# Substitutions in a minibinder against the cysteine metabolism repressor

The target was the bacterial cysteine metabolism repressor.

Target sequence: MKVSTRGRYALRLMLDLALNNTGEPVRLKDVAKRQEISEKYLEQIISILNKAGFVKSVRGPAGGYSLKRKPEEYTVGMILRLTEGSLAPVDCVEDGADCGREDQCVTVMLWKKLNDAINSVVDNITLADLVEWQMQKSNEYVI

Starting binder sequence: GERLAELQTPEFSDAMFEALEQVSKGKMNLEDVEEYLIRQGLSEYQRKQIMEPVRMEAARVAAAQ

Predicted starting complex, target first:
Amino acid sequence: MKVSTRGRYALRLMLDLALNNTGEPVRLKDVAKRQEISEKYLEQIISILNKAGFVKSVRGPAGGYSLKRKPEEYTVGMILRLTEGSLAPVDCVEDGADCGREDQCVTVMLWKKLNDAINSVVDNITLADLVEWQMQKSNEYVI
Amino acid sequence: GERLAELQTPEFSDAMFEALEQVSKGKMNLEDVEEYLIRQGLSEYQRKQIMEPVRMEAARVAAAQ
Repeated sequence: MKVSTRGRYALRLMLDLALNNTGEPVRLKDVAKRQEISEKYLEQIISILNKAGFVKSVRGPAGGYSLKRKPEEYTVGMILRLTEGSLAPVDCVEDGADCGREDQCVTVMLWKKLNDAINSVVDNITLADLVEWQMQKSNEYVI
Repeated sequence: GERLAELQTPEFSDAMFEALEQVSKGKMNLEDVEEYLIRQGLSEYQRKQIMEPVRMEAARVAAAQ
């Protein structure tokens, strides 16, 4: 598995929204400044998140974006799958995948173990966990 | 690519969040989730992507008992 730039930035965007979850919408311009990601690129990512129902948009001069759900409801895996699709390390470990070698190749057992390890990390870490990690790090220095 | 767009719909995310909530509360097992996702009209690809995190949640709930 290789996480694309889009996946990494989607995580940082969602985390920024969670960190700034004060009851007011967050402007993409402010996220762009804090995260040092171009506003144009964030517009592409936020469009995906908004269409998928992960965020909600607020129109008007005080408008912006906010999380649609509480931070603890989002896992890292949800966000990554939204931008990457399948997180399987090889195609033959996906349900319904047919590489033509499942019954003949013991290395499928290896790839299934790796797939389970990936899922156990990304599906057990929430956006709220990342907020907590960030808060602990901010007590030492800037993000 | 184009299968990625299947994951970027509110129908997919709403079903995923609902399934995870019901499993976390012990109200659905894995078979129940699969039946639910089929009733929601999700494609096989969509269901596979939801079943990955659902399996993890079910294991977490089982370990807490």

All structures and effects reported here were predicted computationally, not measured.

## The Gln8 loop and helix 4

Step 1 combined Gln8Ala and Met56Lys in the starting binder, the first baseline. Gln8, in a loop, had rested against target Ile48 and Leu82 and hydrogen-bonded to the Leu82 backbone. Met56, in helix 4, had lain against target Asn119, Ser120 and Asp123. Our calculations indicated that the pair strongly disfavored complex formation, and it was dropped. No reliable binding arrangement emerged, and neither substitution could be blamed alone.

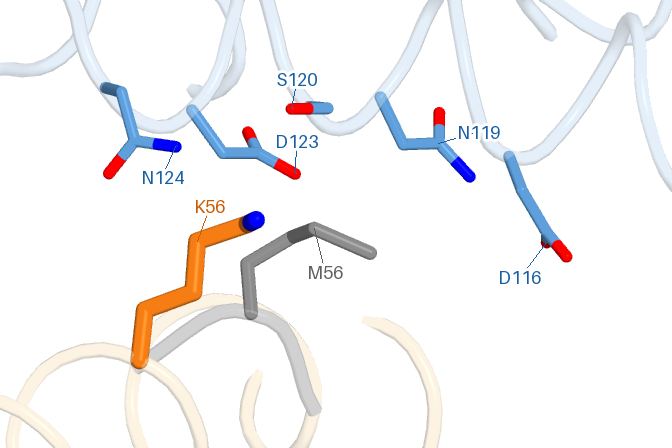
Met56Lys near target Asn119, Ser120 and Asp123, with the old side chain in gray, the new one in orange and target residues in blue. Each close-up shows one of several predicted models, with close polar atoms joined by dashes; the description keeps to bonds found in a majority of the models.

Step 2 made Met56Gln, again replacing the methionine beside target Asn119, Ser120 and Asp123. Following this substitution, the binder was predicted to bind more strongly, and it became the baseline. Glutamine kept those contacts and added a hydrogen bond to target Asn124. An amide of similar reach probably suited this polar patch better than methionine did.

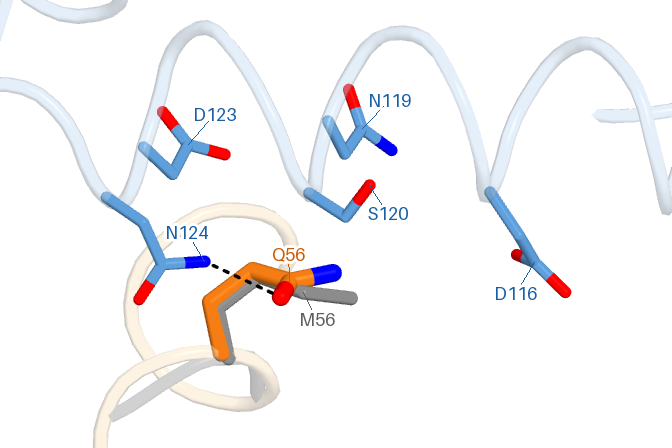
Met56Gln with target Asn119, Ser120, Asp123 and Asn124.

Step 3 paired Gln8Val, at the contact with target Ile48 and Leu82, with Glu52Arg in helix 4, where glutamate had touched and hydrogen-bonded to target Asn119. When both were made, predicted binding went down sharply, and the baseline stood. The binder could not be placed with confidence. Either the loss of the loop's amide or the charge reversal might have been responsible.

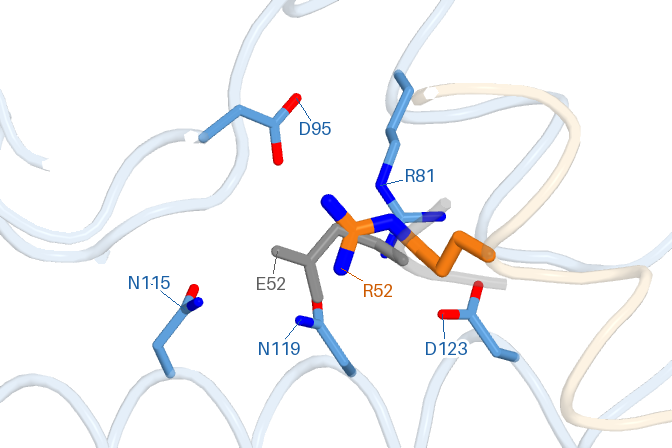
Glu52Arg with target Arg81, Asp95 and Asn119.

Step 4 made Glu44Val in helix 4, removing a negative charge close to target Asp95. Against the target, this form was predicted to perform on a par with the baseline, and it was not carried forward. Valine made no lasting target contact, so the repulsion it relieved had presumably cost little.

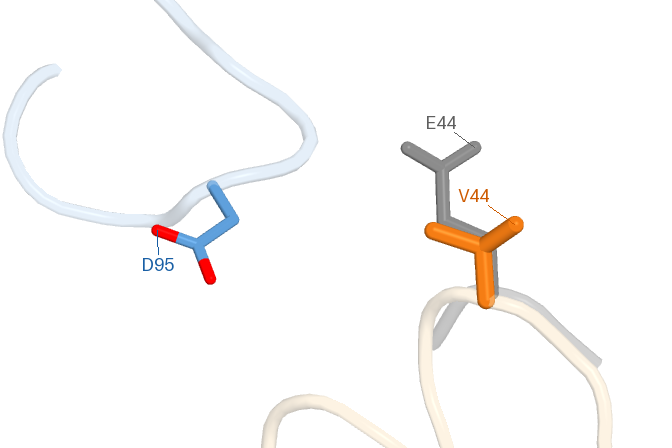
Glu44Val with target Asp95.

Step 5 combined Tyr45Thr and Gln56Ser in helix 4. Tyr45 had hydrogen-bonded to the backbone of target Ser86, while Gln56 had engaged target Asn119, Ser120, Asp123 and Asn124. Should the binder carry both, its affinity was expected to fall, so neither was kept. The binder sat differently, with Thr45 making no stable contact and Ser56 only grazing target Asp95. The shorter side chains may have been unable to reach the old partners, though their effects were not separated.

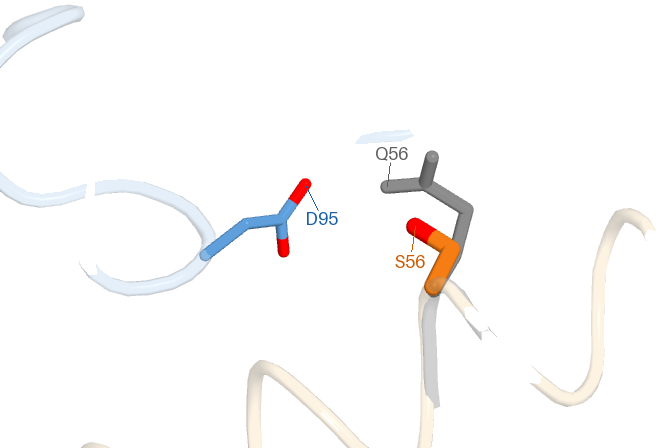
Gln56Ser with target Asp95, the old binder superimposed on the new pose.

## Helix 1, the loop and the start of helix 2

Step 6 made Leu4Glu in helix 1, where leucine had leaned on target Thr83. With this substitution, the modelled association seemed to deteriorate severely, and leucine stayed. No dependable complex was obtained. A plausible cause was the cost of stripping water from a carboxylate at a contact previously made by a nonpolar side chain.

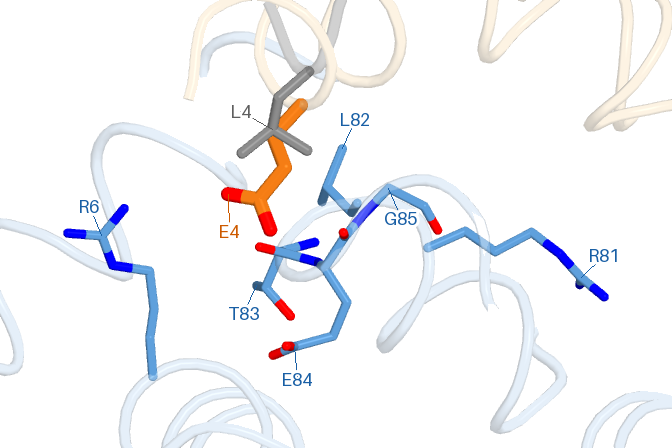
Leu4Glu overlaid on the earlier design's pose, with target Leu82, Thr83 and Glu84.

Step 7 made Leu7Tyr, also in helix 1, replacing a leucine that lay over target Gly85. Our calculations indicated that it greatly disfavored complex formation, and it was set aside. The binder's position became uncertain. Glycine lets a neighbor approach the backbone closely, and the long, rigid ring may not have fitted there.

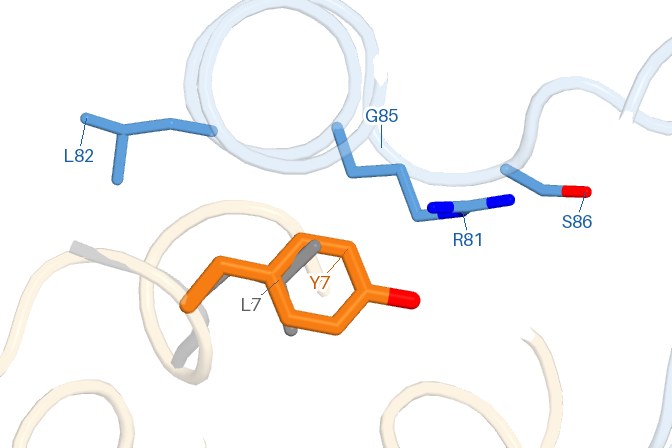
Leu7Tyr with target Leu82, Gly85 and Ser86.

Step 8 made Ser13Glu in helix 2. Serine had hydrogen-bonded to the backbone of target Ala52 and touched target Phe54. Following the substitution, the binder was predicted to bind far more weakly, and serine was retained. No clear binding mode remained. The site probably had room for a small hydroxyl but not for a long charged group, which also could not donate a hydrogen bond.

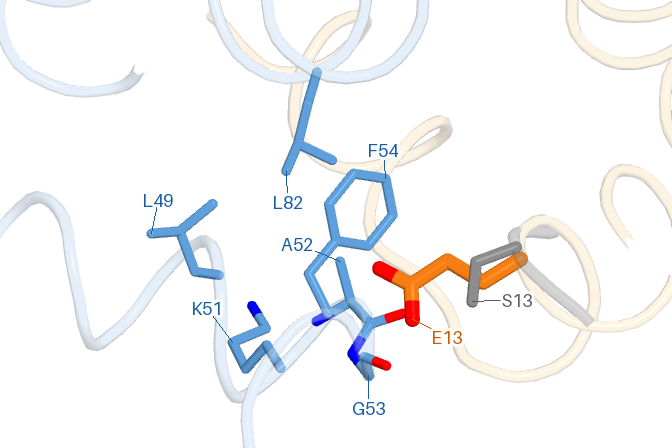
Ser13Glu overlaid on the earlier design's pose, with target Ala52, Gly53 and Phe54.

Step 9 made Gln8Phe alone, replacing the loop residue that touched target Ile48 and bonded to the target's Leu82 backbone. When this was done, computed binding went down steeply, and the baseline was unchanged. The variant had no trustworthy placement, suggesting that hydrophobic bulk could not stand in for glutamine's shape and hydrogen bonding.

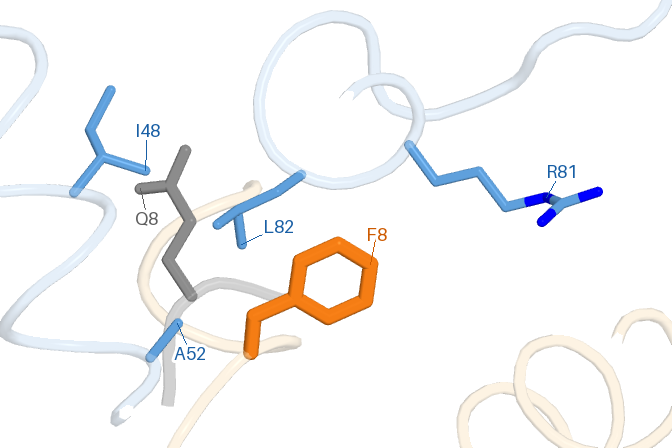
Gln8Phe with target Ile48, Ala52, Arg81 and Leu82.

## The contact faces of helices 2 and 4

Step 10 combined Pro10Glu in helix 2 with Glu52Ile in helix 4. Pro10 had only brushed target Lys51 and Ala52, and Glu52 had hydrogen-bonded to target Asn119. Against the target, this form was predicted to perform better than the baseline, and both substitutions were carried forward. Glu10 formed a salt bridge with target Lys68, touched target Gly53 and made a backbone-to-backbone hydrogen bond with target Lys51. Ile52 settled against target Arg81 and Asn119. Meanwhile, binder Leu7 lost contact with target Gly85, as did binder Tyr45 and Gln49 with target Ser86. The new interactions apparently outweighed these losses, but the credit could not be divided.

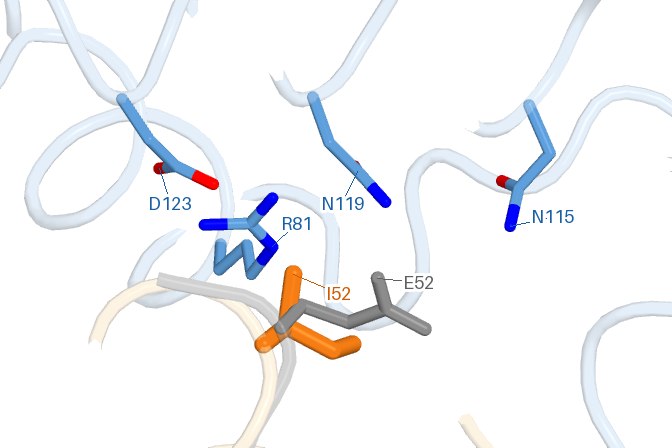
Glu52Ile with target Arg81, Asn115 and Asn119.

Step 11 made Pro53Ile in helix 4, where proline had sat against target Asp123. In a binder carrying it, affinity was expected to fall, so proline stayed. Isoleucine contacted target Met78 instead, and neighboring binder Ile52 lost its hold on target Arg81 and Asn119. Replacing the compact ring may have altered how the helix lay on the target.

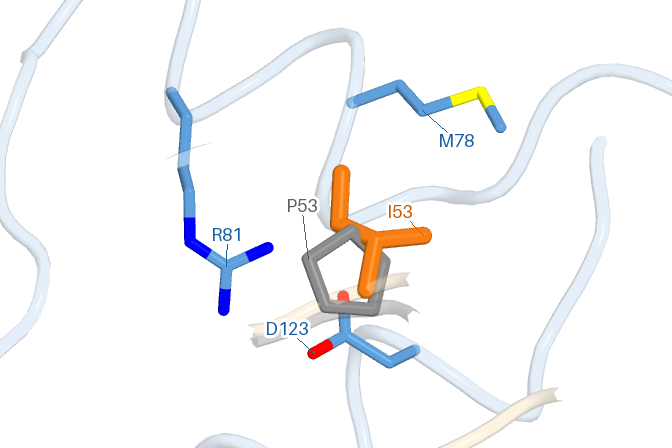
Pro53Ile with target Met78, Arg81 and Asp123.

Step 12 made Glu57Arg at a helix 4 position with no persistent target contact. With this substitution, the modelled association seemed to improve, and the variant became the baseline. Arginine merely skimmed target Thr75, and binder Arg60 lost a hydrogen bond to the backbone of target Asp123. The contacts did not explain the gain.

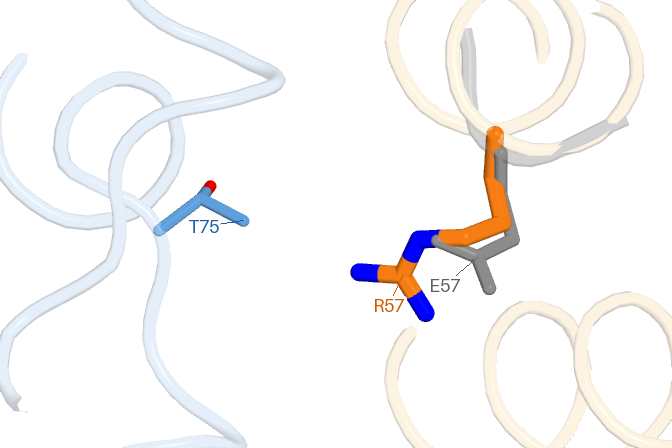
Glu57Arg with target Thr75.

Step 13 made Phe17Asp in helix 2. The ring had nestled among target Phe54, Arg69, Glu73, Tyr74 and Met78. Our calculations indicated that the substitution heavily disfavored complex formation, and it was discarded. No convincing complex was predicted. A short, charged aspartate probably could neither fill this partly hydrophobic site nor tolerate burial in it.

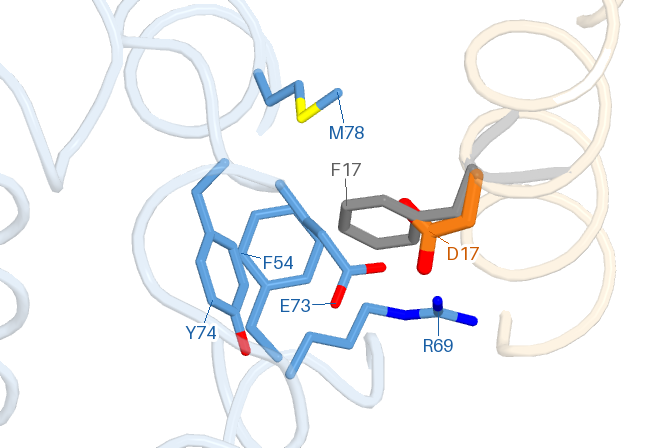
Phe17Asp overlaid on the earlier design's pose, with target Phe54, Arg69, Glu73, Tyr74 and Met78.

## Around target Met78 and Leu82

Step 14 made Gln8Tyr, at the loop's contact with target Ile48 and Leu82. Following it, the binder was predicted to bind more weakly, and glutamine remained. Tyrosine lay against target Arg81 and Leu82 without the backbone hydrogen bond. Binder Leu4 gained contact with target Gly85, but the hydrogen bonds from binder Glu10 to target Lys51 and from binder Gln56 to target Asn124 disappeared. The ring may have nudged the whole binder. The penalty was milder than for phenylalanine, although the baselines differed.

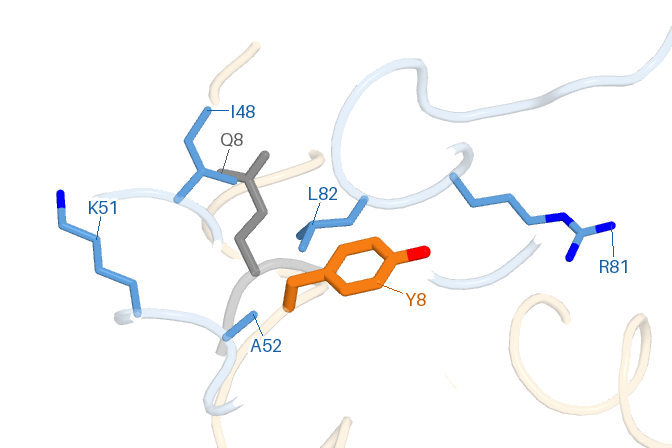
Gln8Tyr with target Ile48, Arg81 and Leu82.

Step 15 combined Met16Tyr in helix 2 with Pro53Asn in helix 4. Methionine had touched target Met78, and proline target Asp123. When both were replaced, predicted binding went down, and the baseline stood. Tyr16 kept the Met78 contact and hydrogen-bonded to target Arg81. Asn53 touched target Thr75 and Asp123, bonding to the threonine, while binder Arg60 lost its hydrogen bond to target Asn124. The new bonds perhaps failed to repay the burial of polar groups. Losing proline may also have mattered, as in step 11, but was not isolated here.

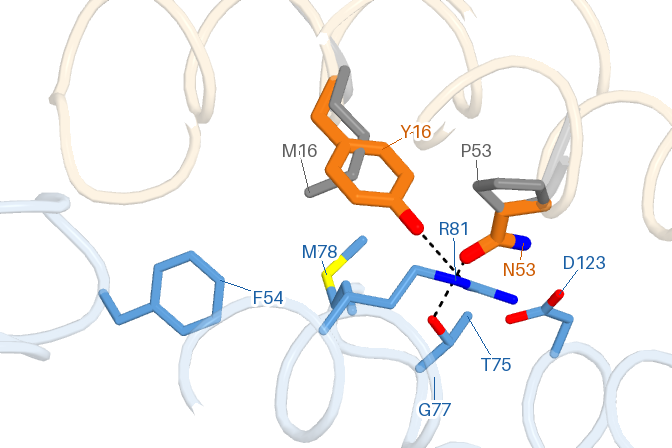
Pro53Asn and Met16Tyr with target Thr75, Met78, Arg81 and Asp123.

## Helix 4 beside target Asn124

Step 16 made Arg60Asp in helix 4, where arginine had touched and hydrogen-bonded to target Asn124. Should the binder carry it, affinity was expected to fall, and it was not adopted. Aspartate scarcely reached Asn124. Binder Gln56 traded its hydrogen bond to that residue for a simple contact and parted from target Asn119. A negative charge near target Asp123 may have unsettled this region.

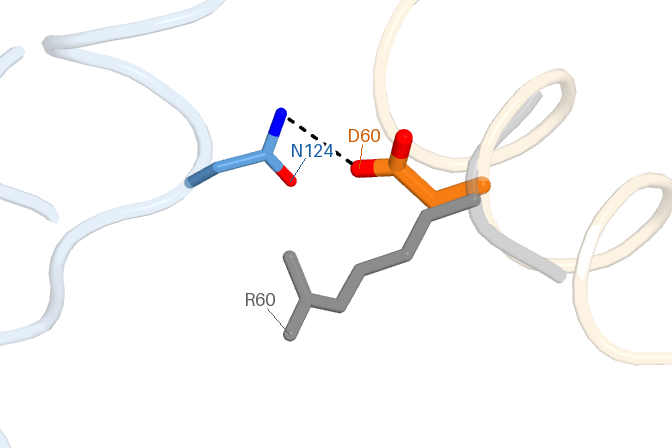
Arg60Asp with target Asn124.

Step 17 made Arg60Ala, trimming away the same side chain that bonded to target Asn124. With this substitution, the modelled association seemed to hold, and the baseline was kept. Alanine made only a glancing contact with Asn124. Arginine's interactions therefore appeared dispensable, suggesting that the penalty in step 16 came from aspartate itself.

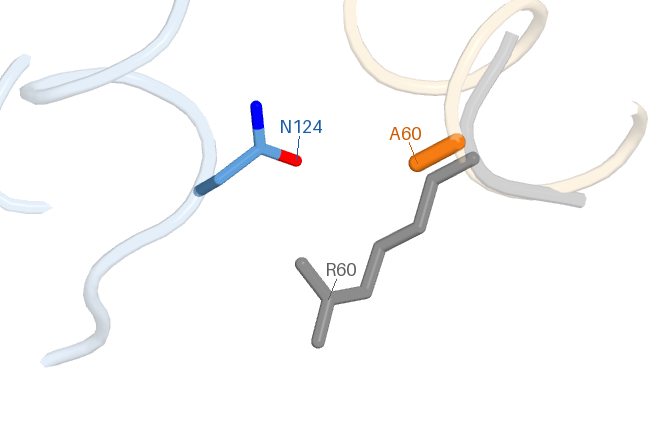
Arg60Ala with target Asn124.

## The whole interface

The best design carried Pro10Glu, Glu52Ile, Met56Gln and Glu57Arg. It ranked far above the start in predicted binding, and its interface was modelled with confidence.

Final binder sequence: GERLAELQTEEFSDAMFEALEQVSKGKMNLEDVEEYLIRQGLSEYQRKQIMIPVRQRAARVAAAQ

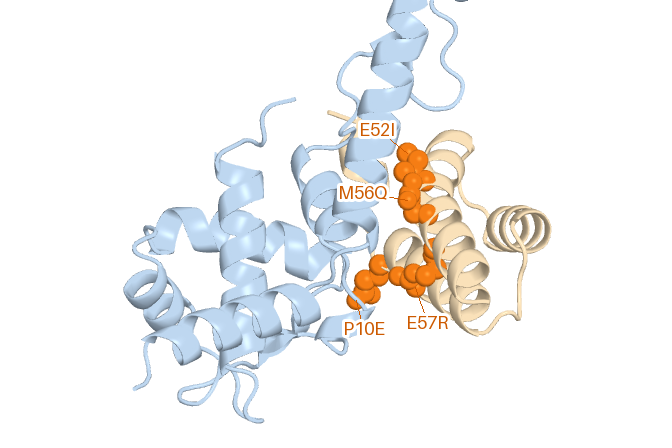
The final complex, with the target in pale blue, the binder in pale orange and side chains that differ from the start as orange spheres.

In the binder's first two helices and their connecting loop, the predictions favored nonpolar Leu4 on target Thr83, the Gln8 amide at the target's Leu82 backbone, small Ser13 at the target's Ala52 backbone, and aromatic Phe17 among target Phe54, Tyr74 and Met78, with Met16 alongside. Binder Glu10, Asp14 and Arg55 formed salt bridges with target Lys68, Arg69 and Asp95 respectively, though none was tested alone.

In binder helix 4, they favored compact Pro53, polar Gln56 reaching target Asn124, and Arg57, for unclear reasons. Nonpolar Ile52 was favored together with Glu10. Positions 44 and 60 tolerated valine and alanine respectively. The predictions argued against acidic side chains at binder positions 4, 13, 17 and 60, aromatic rings at 7 and 8, and replacing Pro53, even when the replacement made new contacts.